Student: The target is a bacterial antitoxin, or possibly one domain of it, with this sequence: MKKVALSEVKDDLSRFLRLAEKEEVVITRHGRPAGVLIGFESEDDWFDYRLQNDPRFLKRVEAARTSLRAGRGKKIEKVKT

The starting binder is an antibody Fv, numbered sequentially along each chain: VH: EVQLVQSGPELKKPGASVKVSCKASGYNFFIYYHNWVRQAPGQGLEWMGWIIHLGGGTTYADDFKGRFVFSLDTSVSTAYLQISSLKAEDTAVYYCEREGYIPNWGQGTLVTVSS VL: DIQVTQSPSSLSASVGDRVTITCITSTDVGILLNWYQQKPGKVPKLLISGLVPFIPGVPSRFSGSGSGTDFTLTISSLQPEDVATYYCLQQYSSIYTFGQGTKVEIK

Backbone model:
Amino acid sequence: MKKVALSEVKDDLSRFLRLAEKEEVVITRHGRPAGVLIGFESEDDWFDYRLQNDPRFLKRVEAARTSLRAGRGKKIEKVKT
Amino acid sequence: EVQLVQSGPELKKPGASVKVSCKASGYNFFIYYHNWVRQAPGQGLEWMGWIIHLGGGTTYADDFKGRFVFSLDTSVSTAYLQISSLKAEDTAVYYCEREGYIPNWGQGTLVTVSS
Amino acid sequence: DIQVTQSPSSLSASVGDRVTITCITSTDVGILLNWYQQKPGKVPKLLISGLVPFIPGVPSRFSGSGSGTDFTLTISSLQPEDVATYYCLQQYSSIYTFGQGTKVEIK
């Protein structure tokens, strides 16, 4: 874990965002914890982060999967062979 | 590329301790759950528990509360399983697994406990 | 804890046979039950997921069905390379549970 003052982050956000891909970066304000910066190396990391930390996102993914399994409730069109 | 590389096989005597490592690469280590899974010879898979750095969570299955300790070292992107007071029934392959939409598994570490 | 009962514990079938393996959970787990394949001496491999519709590298003869408490893995036409032990895993609760496994062999 690395603690970084807000003023330092403002001066070099890109560097601290890259650091946040490897370790937790805590932004401090007046020496007190005020926020956390989390960097993602990939879209997969961002997707997985949402699955595990956002219950509404998980519900949406579950709902989409359930709809796909149910065959969307439609009858299969007649196949003339 | 996501990789989990585990430490090599261990041969131990009853009563000793062992520490299995699982070195991760290719992803943001500290945001993921890491599971440990045991498989005794000829037996099924047993989920042992998980650990995550973000939020500081650890959970152990009931059978693994006590002698089994998970830890993380985020500075080297490595998960650890420590087993103390080893018993013959601890002989198994131990897997680490990074949880996710598509999970990734380490290659397993054989721990053999014999007199 | 959520119990998972997997059946059968083993089966033997011929190449081309349809094979079914079942898992029953003690509590409704929604769709959060996965299937793993483990070949002898190999690491377990995710075969079917409740969340992921298309897992790369998994032959189309493998399919999963069910939700809630009753789940089935189907191999529509058993192949020689499908000799393995199959496990289901519930991940609905914070305490995960594997089924005891089903060993599949060729006659």
């Amino acid at each position: 874990m690395k603690k970084v003052a807000l003023s330092e982050v403002k001066d070099d956000l890109s560097r601290f965002l890259r650091l946040a891909e490897k370790e937790e970066v805590v932004i401090t304000r007046h020496g007190r914890p005020a926020g956390v910066l989390i960097g993602f190396e990939s879209e997969d990391d961002w997707f997985d982060y949402r699955l595990q930390n956002d219950p509404r996102f998980l519900k949406r993914v579950e709902a989409a999967r359930t709809s796909l399994r149910a065959g969307r409730g439609k009858k299969i069109e007649k196949v003339k062979t | 590329e996501v990789q989990l590389v585990q430490s090599g096989p261990e041969l131990k005597k009853p009563g000793a301790s062992v520490k299995v490592s699982c070195k991760a690469s290719g992803y943001n280590f500290f945001i993921y759950y890491h599971n440990w899974v045991r498989q005794a010879p000829g037996q099924g898979l047993e989920w042992m528990g998980w650990i995550i750095h973000l939020g500081g969570g650890t959970t152990y299955a009931d059978d693994f509360k006590g002698r089994f300790v998970f830890s993380l070292d985020t500075s080297v992107s490595t998960a650890y399983l420590q087993i103390s007071s080893l018993k013959a029934e601890d002989t198994a392959v131990y897997y680490c697994e990074r949880e996710g939409y598509i999970p990734n598994w380490g290659q397993g570490t054989l721990v053999t406990v014999s007199s | 804890d959520i119990q998972v009962t997997q059946s059968p514990s083993s089966l033997s079938a011929s190449v081309g046979d349809r094979v079914t393996i079942t898992c029953i959970t003690s509590t409704d787990v929604g769709i959060l039950l996965n299937w793993y394949q483990q070949k002898p001496g190999k690491v377990p491999k995710l075969l079917i997921s409740g969340l992921v519709p298309f897992i790369p590298g998994v032959p189309s003869r493998f399919s999963g069905s069910g939700s809630g408490t009753d789940f089935t893995l189907t191999i529509s036409s058993l192949q020689p390379e499908d000799v393995a032990t199959y496990y289901c895993l519930q991940q609905y609760s914070s305490i995960y549970t594997f089924g005891q496994g089903t060993k599949v062999e060729i006659k």

Where does it sit?

Tutor: Mainly against an acidic, partly hydrophobic helix spanning target Asp44 to Gln52, with further contacts around Glu21 to Glu24, Ile38 to Glu41, and Leu58 to Arg65. All structures and binding effects here are computed, not measured.

Student: Heavy-chain Y32K replaces a CDR-H1 tyrosine that packs against and hydrogen-bonds to target Asp45 and Asp48. Does it reduce binding?

Tutor: Yes, predicted binding falls sharply, and no reliable pose emerges. Lysine complements the acids in charge, but probably cannot replace the ring's packing and hydroxyl placement.

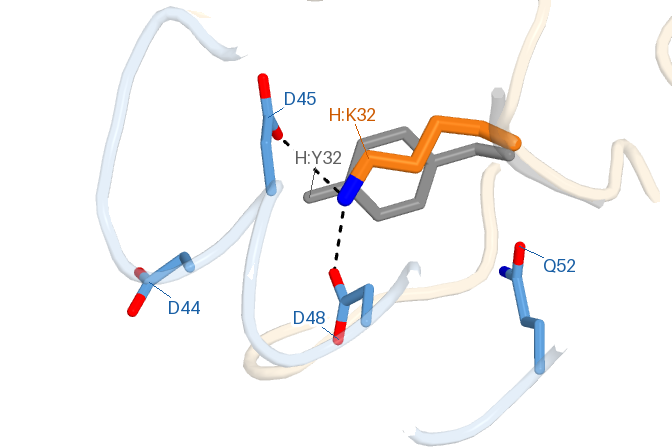
Heavy-chain Y32K near target Asp45 and Asp48, with the old side chain gray, the new orange and target residues blue. Only one of the repeated predictions is pictured each time, with dashes for its possible hydrogen bonds; the discussion ignores those that don't recur across predictions.

Student: Heavy-chain Phe30 lies against target Lys22, Glu23 and Glu24. Heavy-chain Ile31 contacts target Phe40, Asp45 and Tyr49, its backbone bonding to Gln52. Tell me whether F30M with I31Q affects binding.

Tutor: It seems to: modelled binding weakens greatly, leaving the pose uncertain. Both replacements are flexible and one is polar, which may loosen the packing, but their effects cannot be separated.

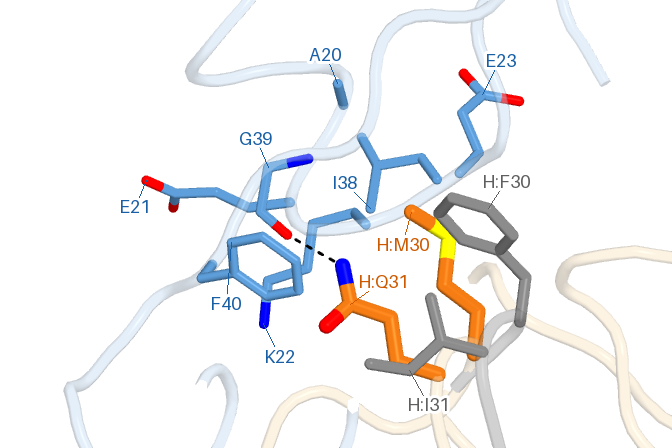
Heavy-chain F30M and I31Q near target Lys22, Glu23 and Phe40.

Student: Light-chain Leu51, in CDR-L2, rests on target Leu58 and Glu62. How does L51N affect the favourability of binding?

Tutor: It goes down in the prediction, with no dependable pose. A short polar amide is probably a poor partner for the target's leucine.

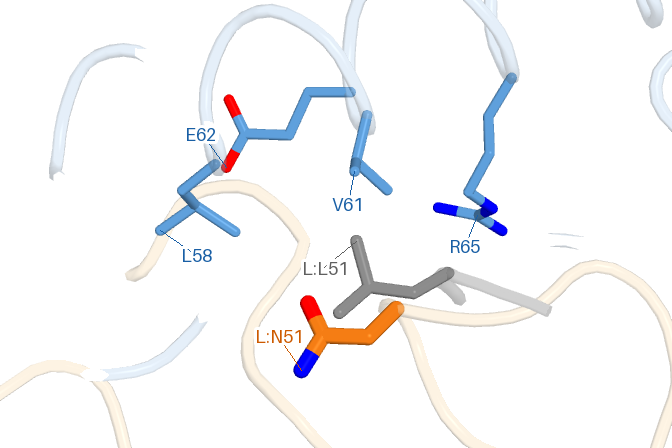
Light-chain L51N near target Leu58 and Glu62.

Student: Does heavy-chain I31R alone, replacing the isoleucine against target Phe40, Asp45 and Tyr49, loosen the binder's hold?

Tutor: Yes, the predicted hold is reduced, and the pose is unresolved. Despite the nearby acid, a long charged side chain seems unsuited to this aromatic patch.

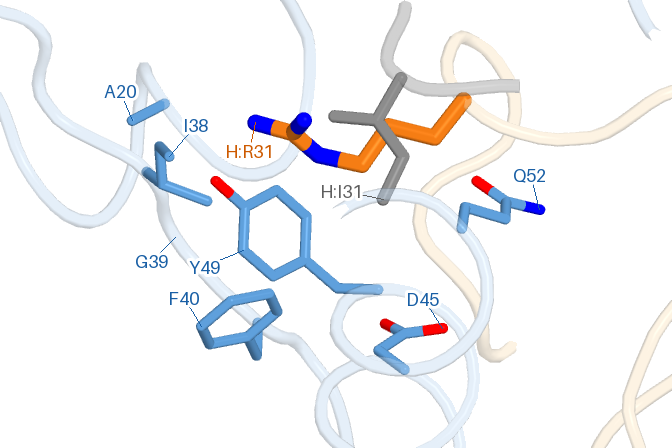
Heavy-chain I31R near target Phe40, Asp45 and Tyr49.

Student: Heavy-chain Y32H changes the tyrosine on target Asp45 and Asp48, while light-chain P53D changes a proline against target Arg65 and Leu68. Tell me what they do to affinity.

Tutor: They lower predicted affinity. Histidine touches both acids but hydrogen-bonds only to Asp48. The new aspartate forms a salt bridge with target Arg65 but leaves Leu68. Other contacts rearrange too; the losses may outweigh the bridge, though neither mutation is isolated.

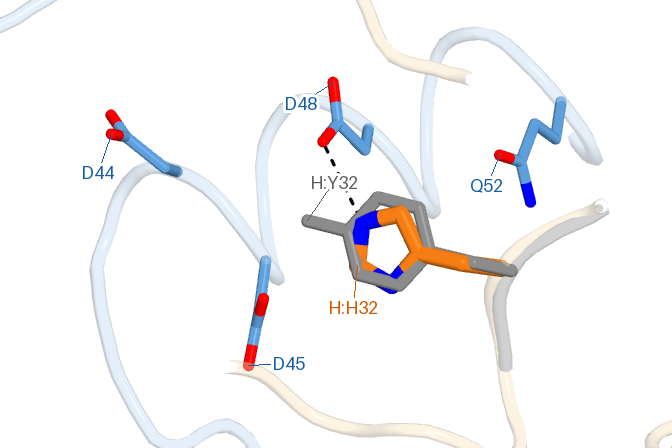
Heavy-chain Y32H near target Asp45 and Asp48.

Student: Heavy-chain Tyr101, in CDR-H3, packs against target Phe47 and Leu51, its backbone bonding to Asp48. Describe the predicted consequence of Y101M.

Tutor: Decline. Methionine keeps Phe47 and the backbone bond but loses Leu51, while light-chain contacts shift. It may simply give up packing without adding a polar interaction in return.

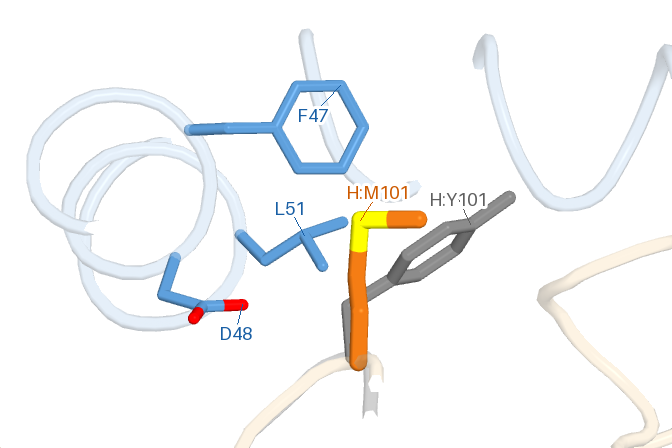
Heavy-chain Y101M near target Phe47, Asp48 and Leu51.

Student: Heavy-chain I31V shortens the residue on target Phe40 and Tyr49, and heavy-chain Y101F removes the hydroxyl from the ring on Phe47 and Leu51. Does the pair reduce binding?

Tutor: Yes, computed binding drops. Both mutations look conservative, but without a trustworthy pose, contacts cannot explain why.

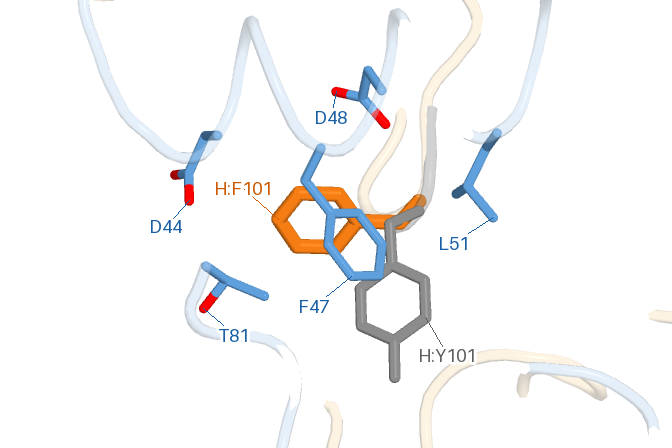
Heavy-chain Y101F near target Asp44, Phe47 and Leu51.

Student: Heavy-chain Asn28 bonds to the target backbone at Glu21 and Gly39 and contacts Asp45. Heavy-chain Gly56 has no steady contact, and Tyr101 lies on target Phe47 and Leu51. Tell me whether N28T, G56S and Y101S together affect binding.

Tutor: They seem to: predicted binding improves, making this the incumbent. The pose shifts. Thr28 bonds to target Asp45 and the backbone of Glu41, Ser101 adds a side-chain bond to target Asp48, and heavy-chain His53 now bonds to target Glu24. Ser56 makes no lasting contact. Short hydroxyl donors plausibly suit these acids, but the credit belongs to the set.

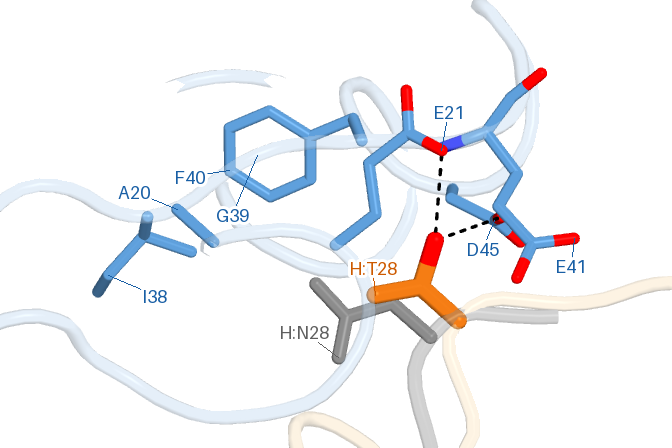
Heavy-chain N28T near target Glu21, Gly39, Glu41 and Asp45.

Student: Heavy-chain T28N reverts the threonine bonded to target Glu41 and Asp45, heavy-chain I31K replaces the isoleucine on Phe40 and Tyr49, and light-chain V29I alters a residue without steady contact. How is binding favourability affected?

Tutor: It goes down steeply in the model, with no credible pose. Lysine at 31 is a suspect, given the arginine result, but is not isolated.

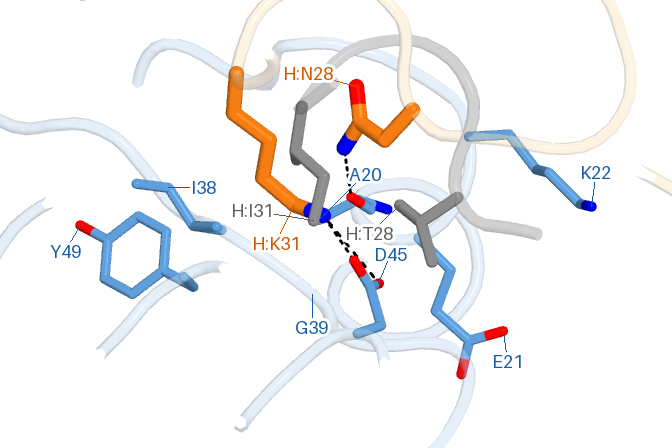
Heavy-chain T28N and I31K near target Glu21, Asp45 and Tyr49.

Student: Does heavy-chain I31Y, putting a ring where isoleucine meets target Phe40 and Tyr49, reduce the hold?

Tutor: Yes, the predicted hold is far weaker, and no pose is convincing. Aromatic neighbours do not guarantee room for another ring; tyrosine is probably too bulky.

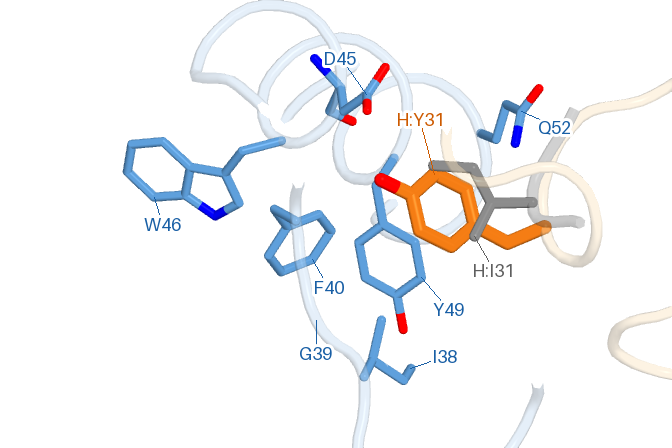
Heavy-chain I31Y near target Phe40, Trp46 and Tyr49.

Student: Heavy-chain Ser101 touches target Phe47 and bonds to Asp48 through both backbone and side chain. Tell me what S101H does to affinity.

Tutor: It raises predicted affinity, giving a new incumbent. The pose shifts, and histidine keeps those interactions while adding packing against target Asp44 and Asp48. It likely helps by combining a ring's surface with a well-placed donor.

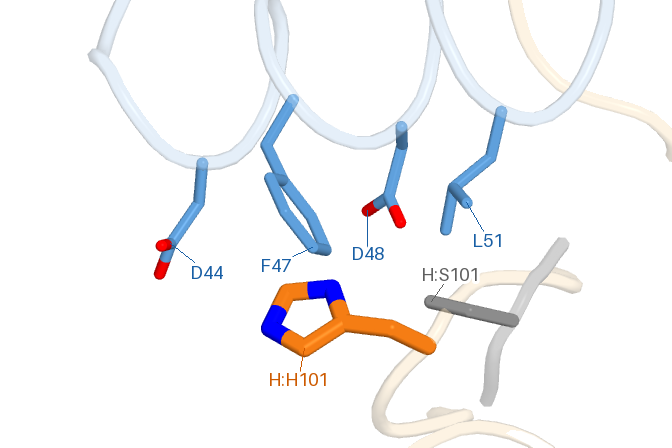
Heavy-chain S101H near target Asp44, Phe47 and Asp48.

Student: Heavy-chain Ile52 grazes target Gln52, heavy-chain His101 bonds to target Asp48, and light-chain Tyr92 rests on target Lys74. In a word or two, what is predicted for I52M, H101P and Y92R together?

Tutor: Steep decline. No pose is dependable. Proline cannot donate either hydrogen bond to Asp48, and arginine may repel Lys74, but the blame cannot be apportioned.

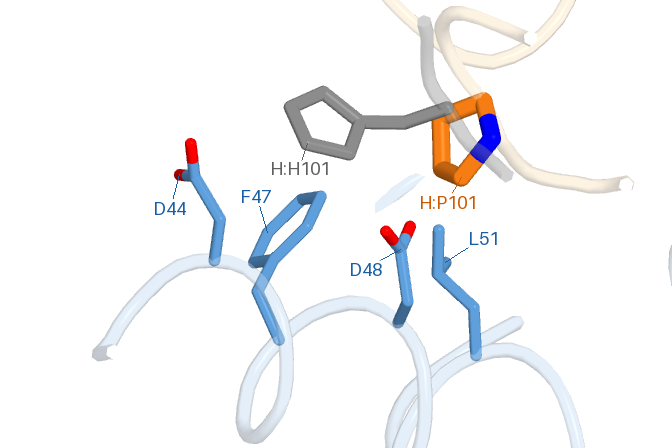
Heavy-chain H101P laid onto the earlier design's pose, near target Asp44, Phe47 and Asp48.

Student: Heavy-chain Thr28 bonds to target Glu41 and Asp45 and now touches Glu21, while heavy-chain Ile31 contacts target Phe40, Asp45 and Tyr49. Does T28S with I31V reduce binding?

Tutor: Yes, it reduces modelled binding. The hydrogen bonds survive, but serine loses Glu21, and valine packs only against Tyr49. Each mutation removes one carbon, so thinner packing is the likely cost.

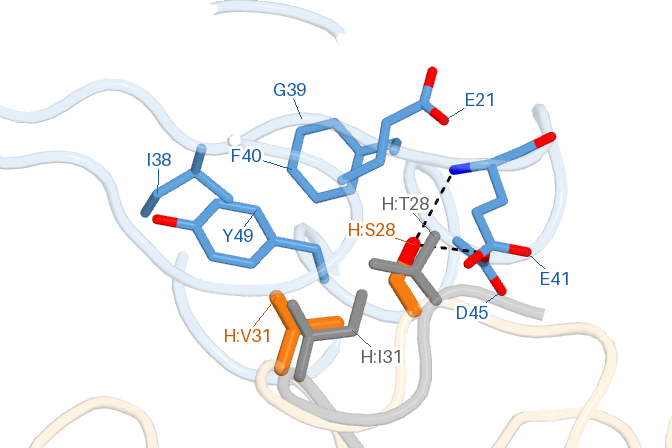
Heavy-chain T28S and I31V near target Glu21, Phe40, Asp45 and Tyr49.

Student: Heavy-chain Tyr33 leans on target Gln52, and light-chain Ile31, in CDR-L1, on target Glu62. Tell me whether heavy-chain Y33R with light-chain I31L affects binding.

Tutor: It seems to: predicted binding improves, and this becomes the incumbent. Arginine keeps the Gln52 contact without forming a salt bridge. Leucine reaches target Arg65 as well as Glu62, and light-chain Leu51 regains Glu62, though heavy-chain Thr28 loses target Glu21. Better light-chain packing or arginine's charge near an acidic surface could contribute; neither is tested alone.

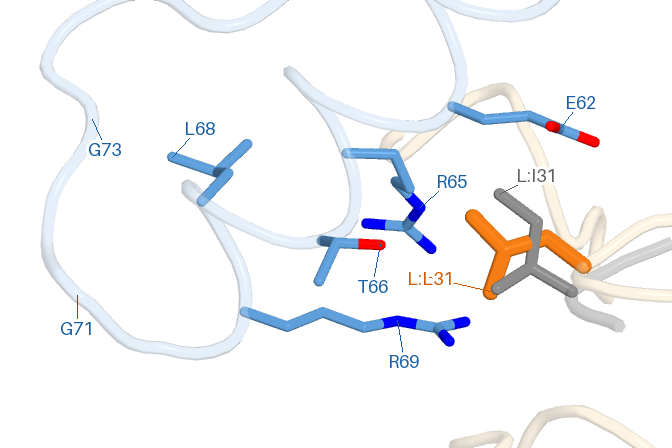
Light-chain I31L near target Glu62 and Arg65.

Student: Heavy-chain Tyr32 still bonds to target Asp45 and Asp48, and light-chain Leu51 covers target Leu58, Val61 and Glu62. How do heavy-chain Y32R and light-chain L51Q affect binding favourability?

Tutor: The computed favourability goes down greatly, even though arginine forms salt bridges with both acids. Glutamine only brushes the target, heavy-chain Ile31 loses target Asp45 and Gln52, and heavy-chain His53 loses target Glu24. The bridges apparently cannot offset those losses, whichever mutation causes them.

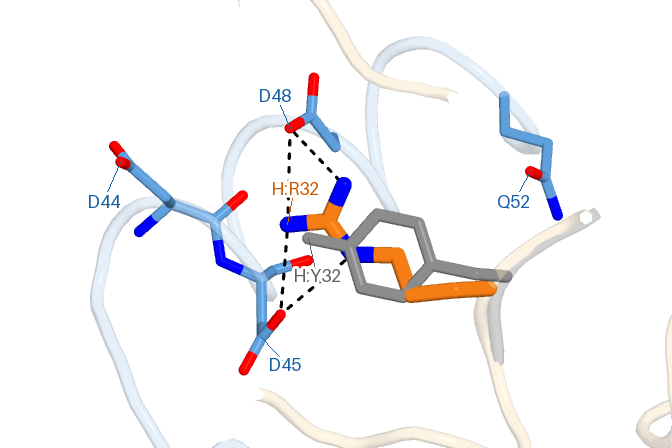
Heavy-chain Y32R near target Asp44, Asp45 and Asp48.

Student: Heavy-chain Y32M replaces that same tyrosine on the two acids, and light-chain L32Y replaces a leucine against target Leu58. Is the hold reduced?

Tutor: Yes, the predicted hold weakens. Methionine packs against both acids but cannot hydrogen-bond to them. The new tyrosine bonds to target Glu62, but both it and light-chain Leu51 are off Leu58, and heavy-chain His53 loses target Glu24. Either mutation could be responsible.

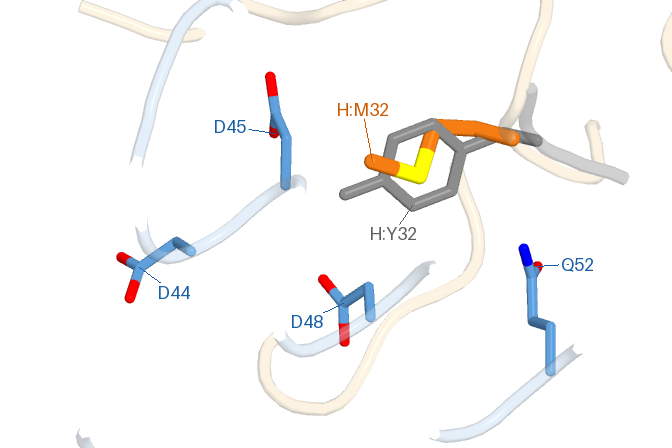
Heavy-chain Y32M near target Asp45 and Asp48.

Student: Which design is best overall?

Tutor: The incumbent carrying heavy-chain N28T, Y33R, G56S and Y101H, plus light-chain I31L. It is predicted to bind far better than the start, with a confidently modelled interface: VH: EVQLVQSGPELKKPGASVKVSCKASGYTFFIYRHNWVRQAPGQGLEWMGWIIHLGSGTTYADDFKGRFVFSLDTSVSTAYLQISSLKAEDTAVYYCEREGHIPNWGQGTLVTVSS VL: DIQVTQSPSSLSASVGDRVTITCITSTDVGLLLNWYQQKPGKVPKLLISGLVPFIPGVPSRFSGSGSGTDFTLTISSLQPEDVATYYCLQQYSSIYTFGQGTKVEIK

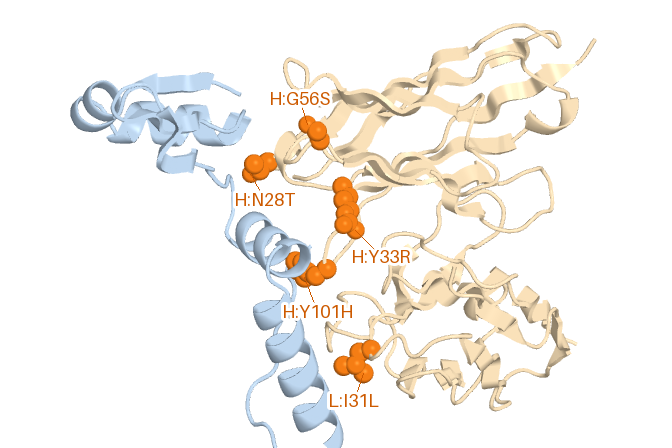
The final complex, with the target pale blue, the binder pale orange and side chains differing from the start as orange spheres.

Student: What does this target want from a binder?

Tutor: The predictions favor hydrogen-bond donors that also pack against target Asp45 and Asp48: heavy-chain Thr28, Tyr32 and His101. They favor a medium, branched hydrophobe at heavy-chain 31, where isoleucine fits against target Phe40 and Tyr49, and keeping heavy-chain Phe30 and Leu54 by target Glu24 and Ile38.

On the other helix, they favor leucines at light-chain 31, 32 and 51, covering target Leu58, Val61, Glu62 and Arg65. Heavy-chain Arg33 and Ser56 are accepted, though their individual value is unknown.

They disfavor charge or extra bulk at heavy-chain 31, polar amides at light-chain 51, and replacing heavy-chain Tyr32, although several of those mutations appear only in combination. Even on this acidic site, a salt bridge gained at the expense of close packing is not expected to pay.